The target is a TonB-dependent receptor from Kordia, possibly a single domain of it: MKKGILYCVTLFLLTACAKKVVRCALIGENMNPKKLQSVVTINENRLIADTTVVNVSGKVLGSYIHDGNDTITDILEYANVAFTNLKTQEVLGTTSKVDGLYNIFIPAATYNIEFQFIGYNRVIIENVKLDTSEIVNLSANLGQGIGKEYFEIRKHRANRELIRKTN

The starting binder is a nanobody, numbered sequentially rather than by an antibody scheme: QVQLVESGGGSVQAGGSLRLSCAASGYTFSDYAFAWFRQAPGKGDERVAVIIPIFDYTNYADSVKGRFTISQDNAKNTVYLQMNSLKPEDTALYYCASQYQPGIPGGQYNWGQGTQVTVSS

Predicted starting complex, target first:
Amino acid sequence: MKKGILYCVTLFLLTACAKKVVRCALIGENMNPKKLQSVVTINENRLIADTTVVNVSGKVLGSYIHDGNDTITDILEYANVAFTNLKTQEVLGTTSKVDGLYNIFIPAATYNIEFQFIGYNRVIIENVKLDTSEIVNLSANLGQGIGKEYFEIRKHRANRELIRKTN
Amino acid sequence: QVQLVESGGGSVQAGGSLRLSCAASGYTFSDYAFAWFRQAPGKGDERVAVIIPIFDYTNYADSVKGRFTISQDNAKNTVYLQMNSLKPEDTALYYCASQYQPGIPGGQYNWGQGTQVTVSS
């Protein structure tokens, strides 16, 4: 038995939703690298503003592998972009437009940020601290799949880096 | 609890047609996006069609454009996949899935059991 298949089957047989995830695990360990990882980018500019809000914008794309080797990237209209405030649990969100762009103004806080569109992996960026007066470009190219991909942003002085989590 | 039940699979000769049904019960239909997936030997899962009822939005994989049509019947809480001009390459387990849309943080995907489609040359 291949390692990837064993892990998926073992995990999902222990949950109430195991049937749905077990279907995923029956694809075989080597999915012929057809399981495409999502790509997330973050860029930020600091603007001088005495405000309590943050502007977050970006573009949402989706990618899949066609005929084994060619990656096709689509613009995703109606992709969900959601911000869960970690202290209040309030959810704010928007959807991408016909050009894949989204834009939102939200209070400064720490959020979990989720990109989703059915048929693509869900991208969850955990513990994102957004300070007042920031303009943040946060974009995602979602890989086709049925999984979840976790990221966190670690701040080292003035820079942010996206770290793919393995858990 | 959302439940999805597929039907309409079977065997057909190349060039033929089939209509798949996905009955969705137990929830407000307009709050969800739906998709048809297929799993063929050696290819992994492929999303073949997407519908978002509240936006009257559909989209298709390039491999099925012009041949397959996704649609819905809100009164019956059912999503359909009309498959025309079938090819042997369309042989797969077809299943439907649902997820919250729009603007709602994603819950679990919900999946049906699937229905087998076999296209012989």

Every structure and binding outcome here is computed, and none comes from measurement.

Swapping in leucine in place of Phe55, in the binder's CDR2, leaves predicted binding about the same. The leucine rests against the target's Tyr78, but the starting design has no reliable pose to compare it with. The starting design remains the incumbent, the best design so far and the parent of the next mutant.

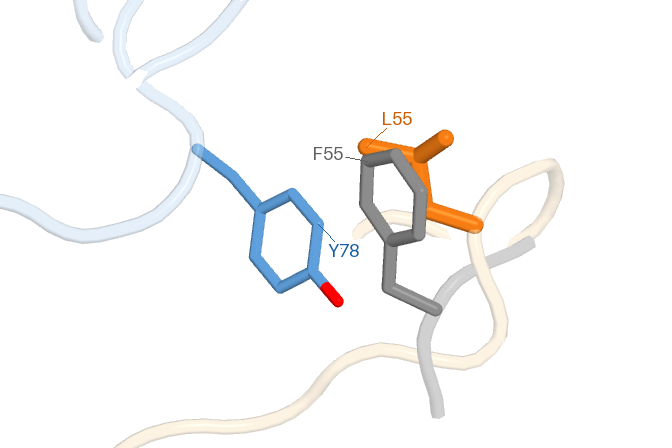
Leucine in place of Phe55 beside target Tyr78, with the old side chain gray, the new one orange and the target blue. Each close-up shows one of several predicted models, with close polar atoms joined by dashes; some don't hold up in repeat predictions, and the text doesn't count them.

With glutamate in place of Gln108, in CDR3, the interface is predicted to become stronger. The new side chain only grazes the target's Arg122 and Lys148, but both are positively charged, so attraction to the carboxylate is a plausible reason. This mutant becomes the incumbent.

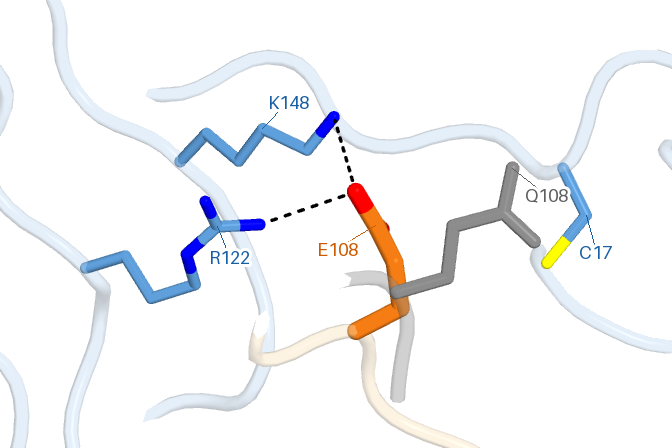
Glutamate in place of Gln108, with target Arg122 and Lys148.

For glutamine in place of Glu108 together with histidine in place of Tyr109, predicted binding worsens. In the incumbent, the binder's Tyr109 lies against target Ile118 and Ile146 and hydrogen-bonds to the backbone of Phe117, Gly119 and Tyr120. The shorter histidine keeps only Ile146, and the glutamine has no lasting contact. The binder shifts and gains a backbone hydrogen bond from its Gly103 to target Asn80, apparently too little compensation.

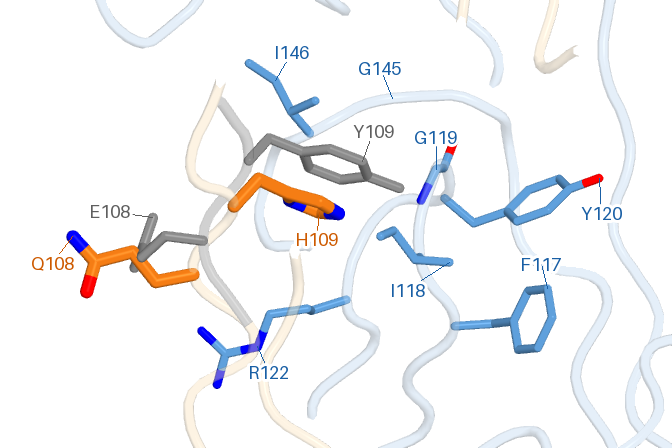
Glutamine in place of Glu108 and histidine in place of Tyr109, with target Phe117 to Tyr120, Arg122 and Ile146.

Putting alanine in place of Ser98 and isoleucine in place of Glu108 leaves a weaker predicted binder. Either residue at CDR3 position 98 just brushes target Ile118, while the isoleucine gives up the charge near target Arg122 and Lys148. Losing that attraction may outweigh new contacts elsewhere, including hydrogen bonds to target Gln116 and Asn80, though the replacements are not tested separately.

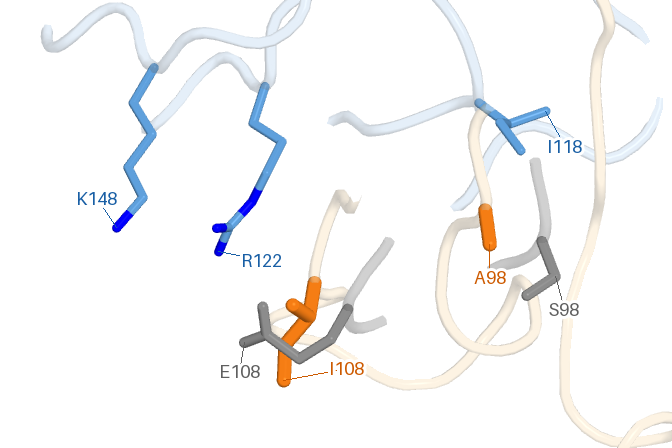
Alanine in place of Ser98 and isoleucine in place of Glu108, with target Ile118, Arg122 and Lys148.

With serine in place of Ala33, in CDR1, and arginine in place of Tyr100, in CDR3, the modelled interface becomes stronger. The local contacts explain little: serine meets target Ile118 as alanine did, and arginine only skims target Gln116 and Arg122. The binder does resettle, however. Its Val50 takes over from Ile52 against target Phe117, its Asp45 reaches target Asn30, and its Gln99 hydrogen-bonds to target Gln116. Both replacements are carried forward.

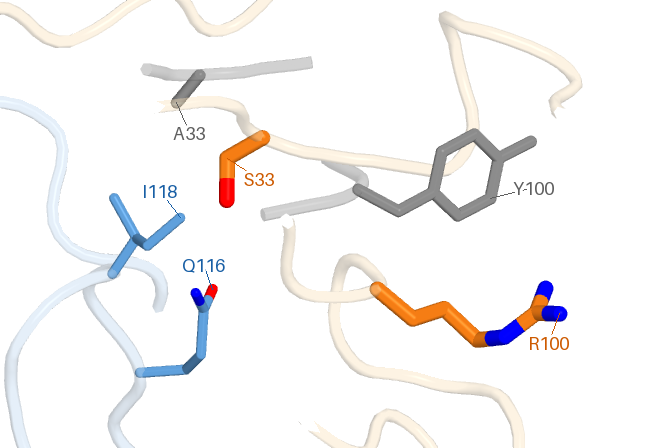
Serine in place of Ala33 and arginine in place of Tyr100, with target Gln116 and Ile118.

Next come asparagine in place of Ser33 and leucine in place of Phe55, and predicted binding worsens sharply. In the incumbent, the serine sits against target Ile118 and the phenylalanine against target Tyr78 and Thr95; the mutant has no dependable pose. Crowding at position 33 or loss of the ring at 55 could be responsible, although leucine made little difference in the starting design.

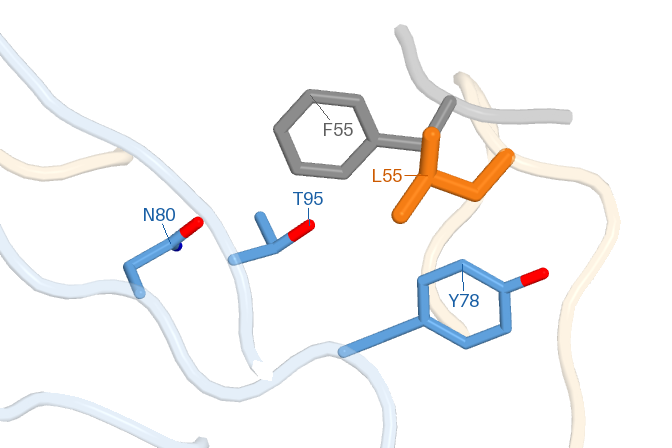
Leucine in place of Phe55, with target Tyr78, Asn80 and Thr95.

Swapping in alanine in place of Tyr109 leaves a far weaker predicted binder, which can no longer be placed reliably. A methyl group can reproduce neither the ring's packing against target Ile118 and Ile146 nor the hydrogen bonds to the backbone of target Gly119 and Tyr120. As the only change, it points to Tyr109 as an anchor of the binder.

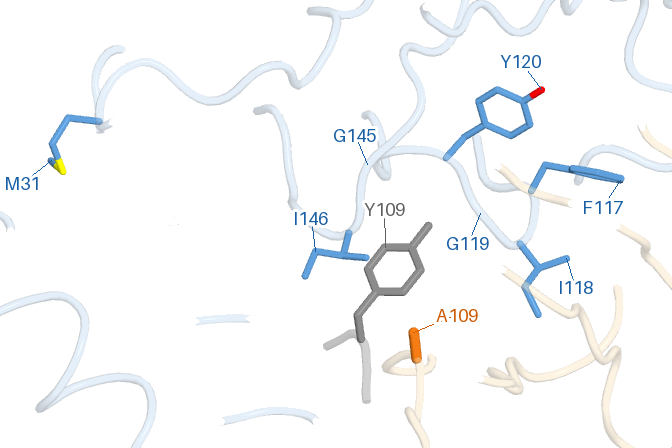
Alanine in place of Tyr109, with target Ile118, Gly119, Tyr120 and Ile146.

With alanine in place of Ile52 and lysine in place of Phe55, the predicted interface becomes much weaker, and no trustworthy pose emerges. The isoleucine had only glancing contact with target Tyr78 and Phe117, whereas the phenylalanine lay against Tyr78 and Thr95. A flexible, charged lysine probably suits that surface poorly, but shrinking position 52 could also unsettle CDR2.

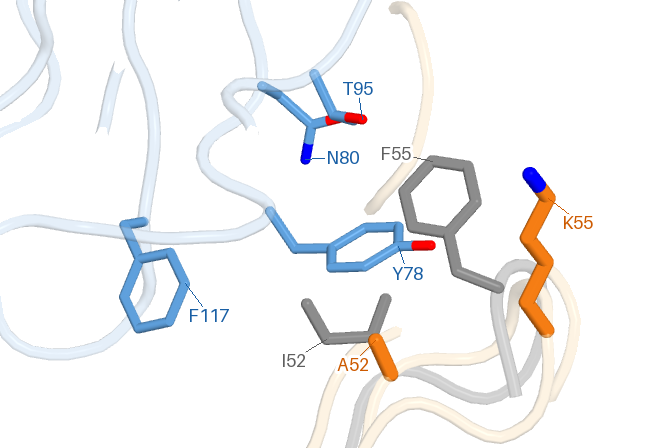
Alanine in place of Ile52 and lysine in place of Phe55, laid onto the earlier design's pose, with target Tyr78, Thr95 and Phe117.

For tyrosine in place of Phe55 with threonine in place of Ile104, predicted binding improves. Tyrosine preserves the ring's contacts with target Tyr78 and Thr95 and adds a hydrogen bond to Asn80. Position 104, in CDR3, has no persistent contact before or after. The added hydroxyl is the more visible explanation, though an indirect effect of threonine cannot be excluded. Both enter the incumbent.

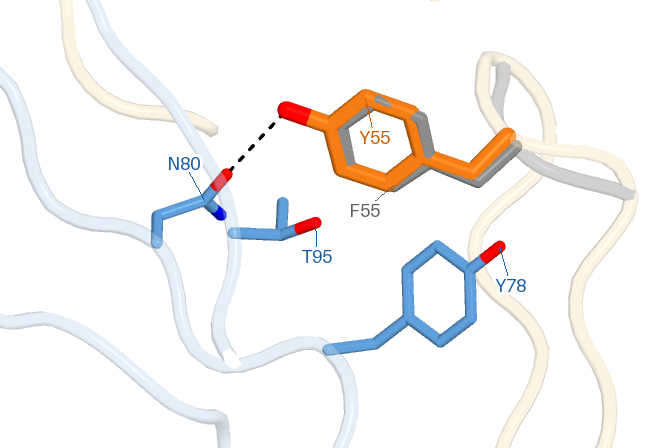
Tyrosine in place of Phe55, with target Tyr78, Asn80 and Thr95.

Putting asparagine in place of Gln99 and isoleucine in place of Pro102, both in CDR3, is expected to leave the binder weaker. The glutamine lay against target Gln116, Ile118 and Arg122, hydrogen-bonding to Gln116 and the Ile118 backbone; the shorter asparagine retains only packing with Gln116. Isoleucine abandons the proline's seat on target Asn80, Ala82, Glu114 and Gln116. The pose also moves, and binder Tyr55 loses its hydrogen bond.

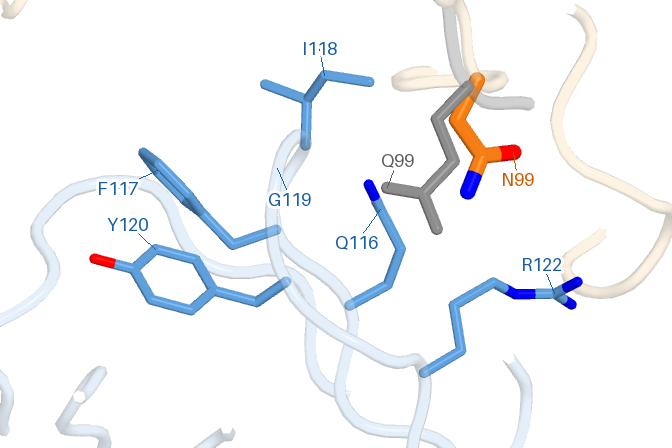
Asparagine in place of Gln99, with target Gln116, Ile118 and Arg122.

With leucine in place of Gln99 and valine in place of Gly107, the computed interface becomes stronger. Leucine forfeits the glutamine's hydrogen bonds but fits against target Phe117 as well as Gln116, Ile118 and Arg122. Valine loses the glycine's backbone hydrogen bond to target Arg122, while the backbone of binder Arg100 gains one to target Gln116. Nonpolar packing may repay the lost polar contacts, but the credit belongs to the pair, and both are kept.

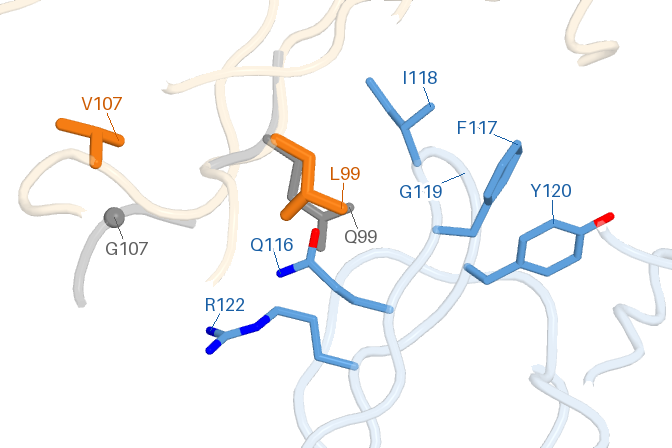
Leucine in place of Gln99 and valine in place of Gly107, with target Gln116, Phe117, Ile118 and Arg122.

The next mutant has glycine in place of Pro102, and predicted binding worsens greatly. Proline nestles against target Asn80, Ala82 and Gln116, whereas glycine scarcely reaches Asn80. The binder shifts, pulling its Arg47 and Val50 off target Phe117. Proline probably supplies both a packing surface and a restraint on the shape of CDR3.

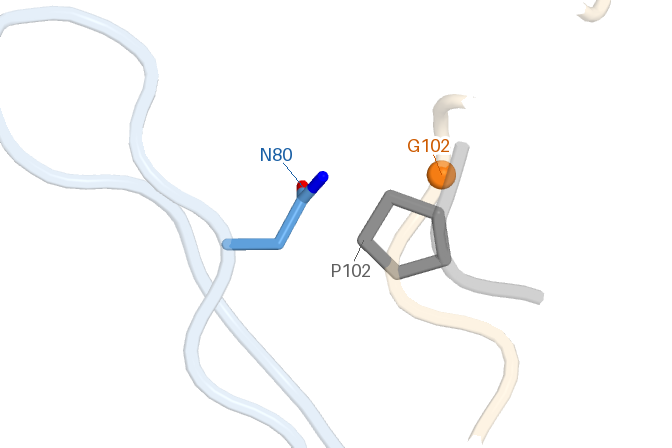
Glycine in place of Pro102 near target Asn80, with the old binder laid onto the new pose.

Swapping in glycine in place of Leu99 and proline in place of Gly103 leaves a much weaker binder in the prediction. The leucine's broad contact dwindles to a light touch on target Ile118. The new proline does settle against target Asn80 and Gln116, but the pose changes and binder Arg47 loses its hydrogen bond to the target's Ile118 backbone. Packing gained further along the loop does not appear to make up for these losses.

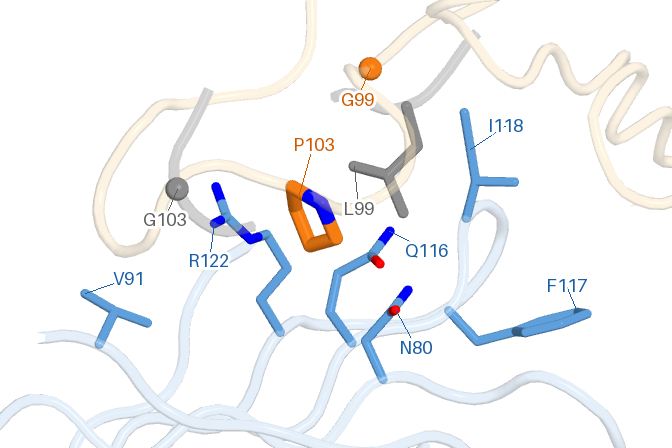
Glycine in place of Leu99 and proline in place of Gly103, with target Asn80, Val91, Gln116 and Ile118.

With serine in place of Tyr55, the interface is predicted to become weaker. Serine still meets target Tyr78 but loses Thr95 and the hydrogen bond to Asn80. A hydroxyl alone seems insufficient without the ring that carries it out to its partner.

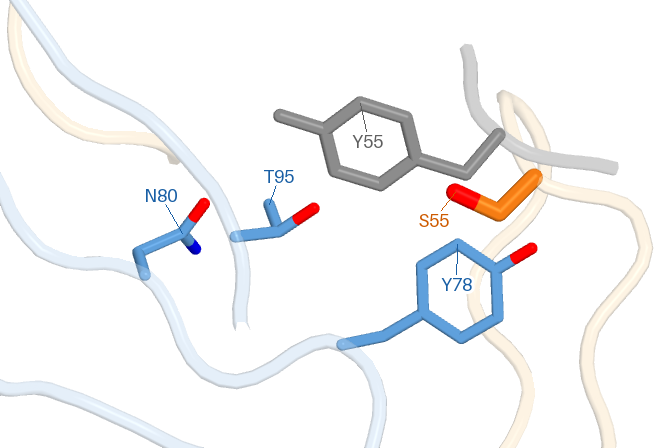
Serine in place of Tyr55, with target Tyr78, Asn80 and Thr95.

For serine in place of Tyr57, also in CDR2, predicted binding worsens by a wide margin. The tyrosine spans target Glu77, Tyr78 and Phe117, of which serine keeps only Tyr78. As the pose slips, binder Arg47 leaves target Phe117 and binder Tyr55 leaves target Thr95, suggesting that this ring helps hold other contacts in position.

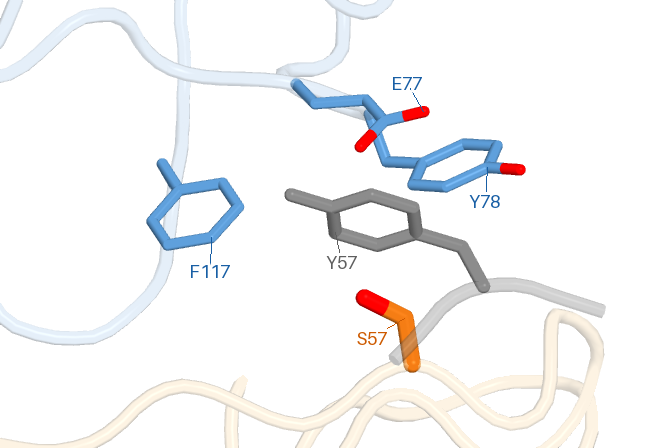
Serine in place of Tyr57, with target Glu77, Tyr78 and Phe117.

Putting leucine in place of Tyr55 and tryptophan in place of Tyr109 leaves a far weaker modelled binder. Both new side chains find packing, leucine against target Glu77 and Tyr78, and tryptophan against target Phe117, Ile118, Gly119 and Arg122. Yet the hydrogen bonds of both tyrosines disappear and the binder moves. Hydrophobic bulk seems a poor substitute, though the blame cannot be divided between the sites.

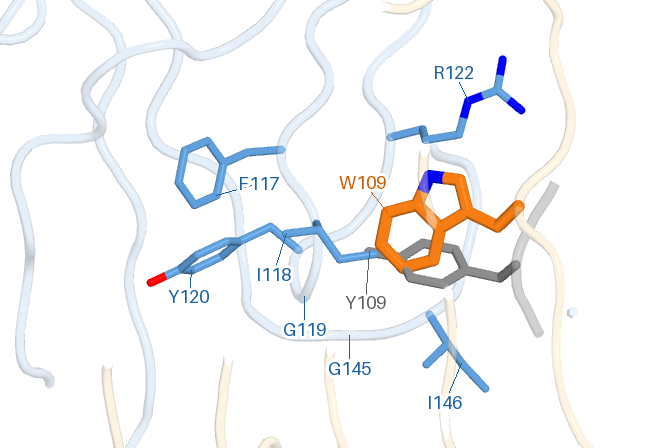
Tryptophan in place of Tyr109, with target Phe117 to Tyr120, Arg122 and Ile146.

With phenylalanine in place of Leu99 and aspartate in place of Tyr109, the predicted interface becomes much weaker. Phenylalanine contacts target Ile118 and Gly119 but gives up Gln116, Phe117 and Arg122, and binder Arg100 loses its backbone hydrogen bond. Aspartate hardly reaches target Ile146 and makes none of the tyrosine's hydrogen bonds. A short, charged side chain is probably ill suited beside the target's isoleucines.

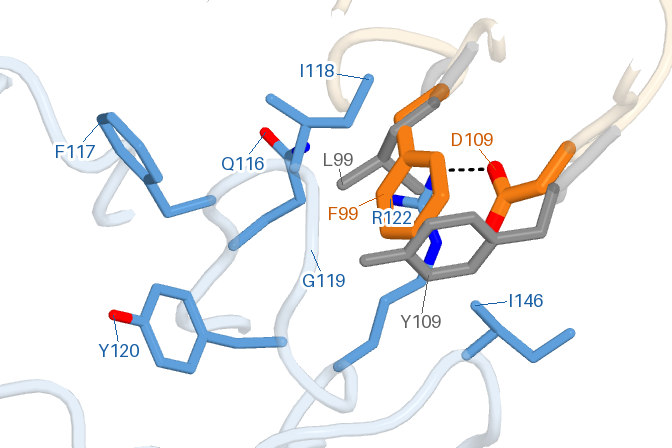
Phenylalanine in place of Leu99 and aspartate in place of Tyr109, with target Gln116 to Tyr120, Arg122 and Ile146.

For glutamine in place of both Leu99 and Glu108, restoring the starting residues, predicted binding worsens steeply. In the incumbent, Glu108 now forms salt bridges with target Arg122 and Lys148, and neutral glutamine holds neither. The binder's Gln99 recovers its hydrogen bonds to target Gln116 and Ile118 but lacks the leucine's packing against Phe117 and Arg122. Both losses may contribute.

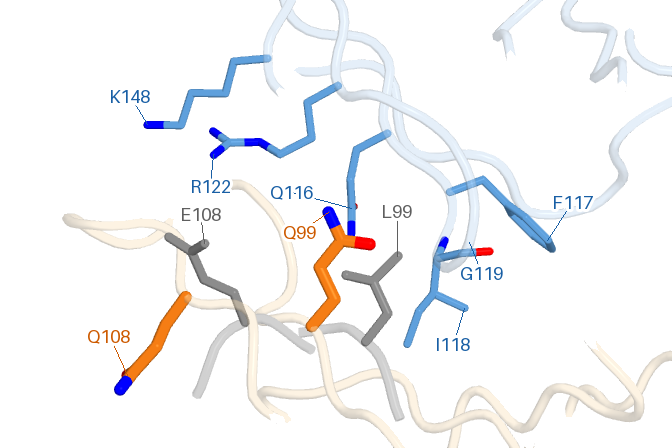
Glutamine in place of Leu99 and Glu108, with target Gln116, Phe117, Ile118, Arg122 and Lys148.

The best design overall is the remaining incumbent, with Ser33, Tyr55, Leu99, Arg100, Thr104, Val107 and Glu108 as its replacements. Its interface is modelled with confidence, and it is predicted to bind far better than the start: QVQLVESGGGSVQAGGSLRLSCAASGYTFSDYSFAWFRQAPGKGDERVAVIIPIYDYTNYADSVKGRFTISQDNAKNTVYLQMNSLKPEDTALYYCASLRQPGTPGVEYNWGQGTQVTVSS

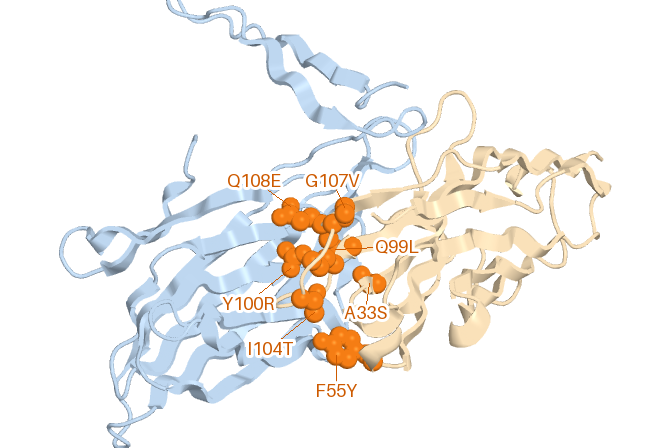
The whole final complex, with the target pale blue, the binder pale orange and the side chains that differ from the start as orange spheres.

The predictions favor a binder that surrounds the target's stretch from Gln116 to Arg122, especially the hydrophobic Phe117 and Ile118. In CDR3, they favor tyrosine at 109 for its combined packing and hydrogen bonds to the target backbone, a negative charge at 108 facing target Arg122 and Lys148, and proline at 102 against target Asn80, Ala82 and Gln116. Leucine appears to suit position 99, and a small residue position 33, though both sites change only alongside others.

In CDR2, the predictions favor aromatic rings beside target Tyr78: a tyrosine at 55 that reaches target Asn80, and another at 57 that extends to target Phe117. The binder's Ala35 and Val50 and its framework residues Phe37, Arg47, Tyr95 and Trp111 also make contact, as does Gln101 in CDR3, but their preferences are untested.

The clearest thing to avoid is shrinking binder positions 55, 57, 102 or 109. Every mutant that removes the charge at 108 or replaces Tyr109, even with another aromatic residue, is also predicted to bind less well, although most of these carry a second replacement.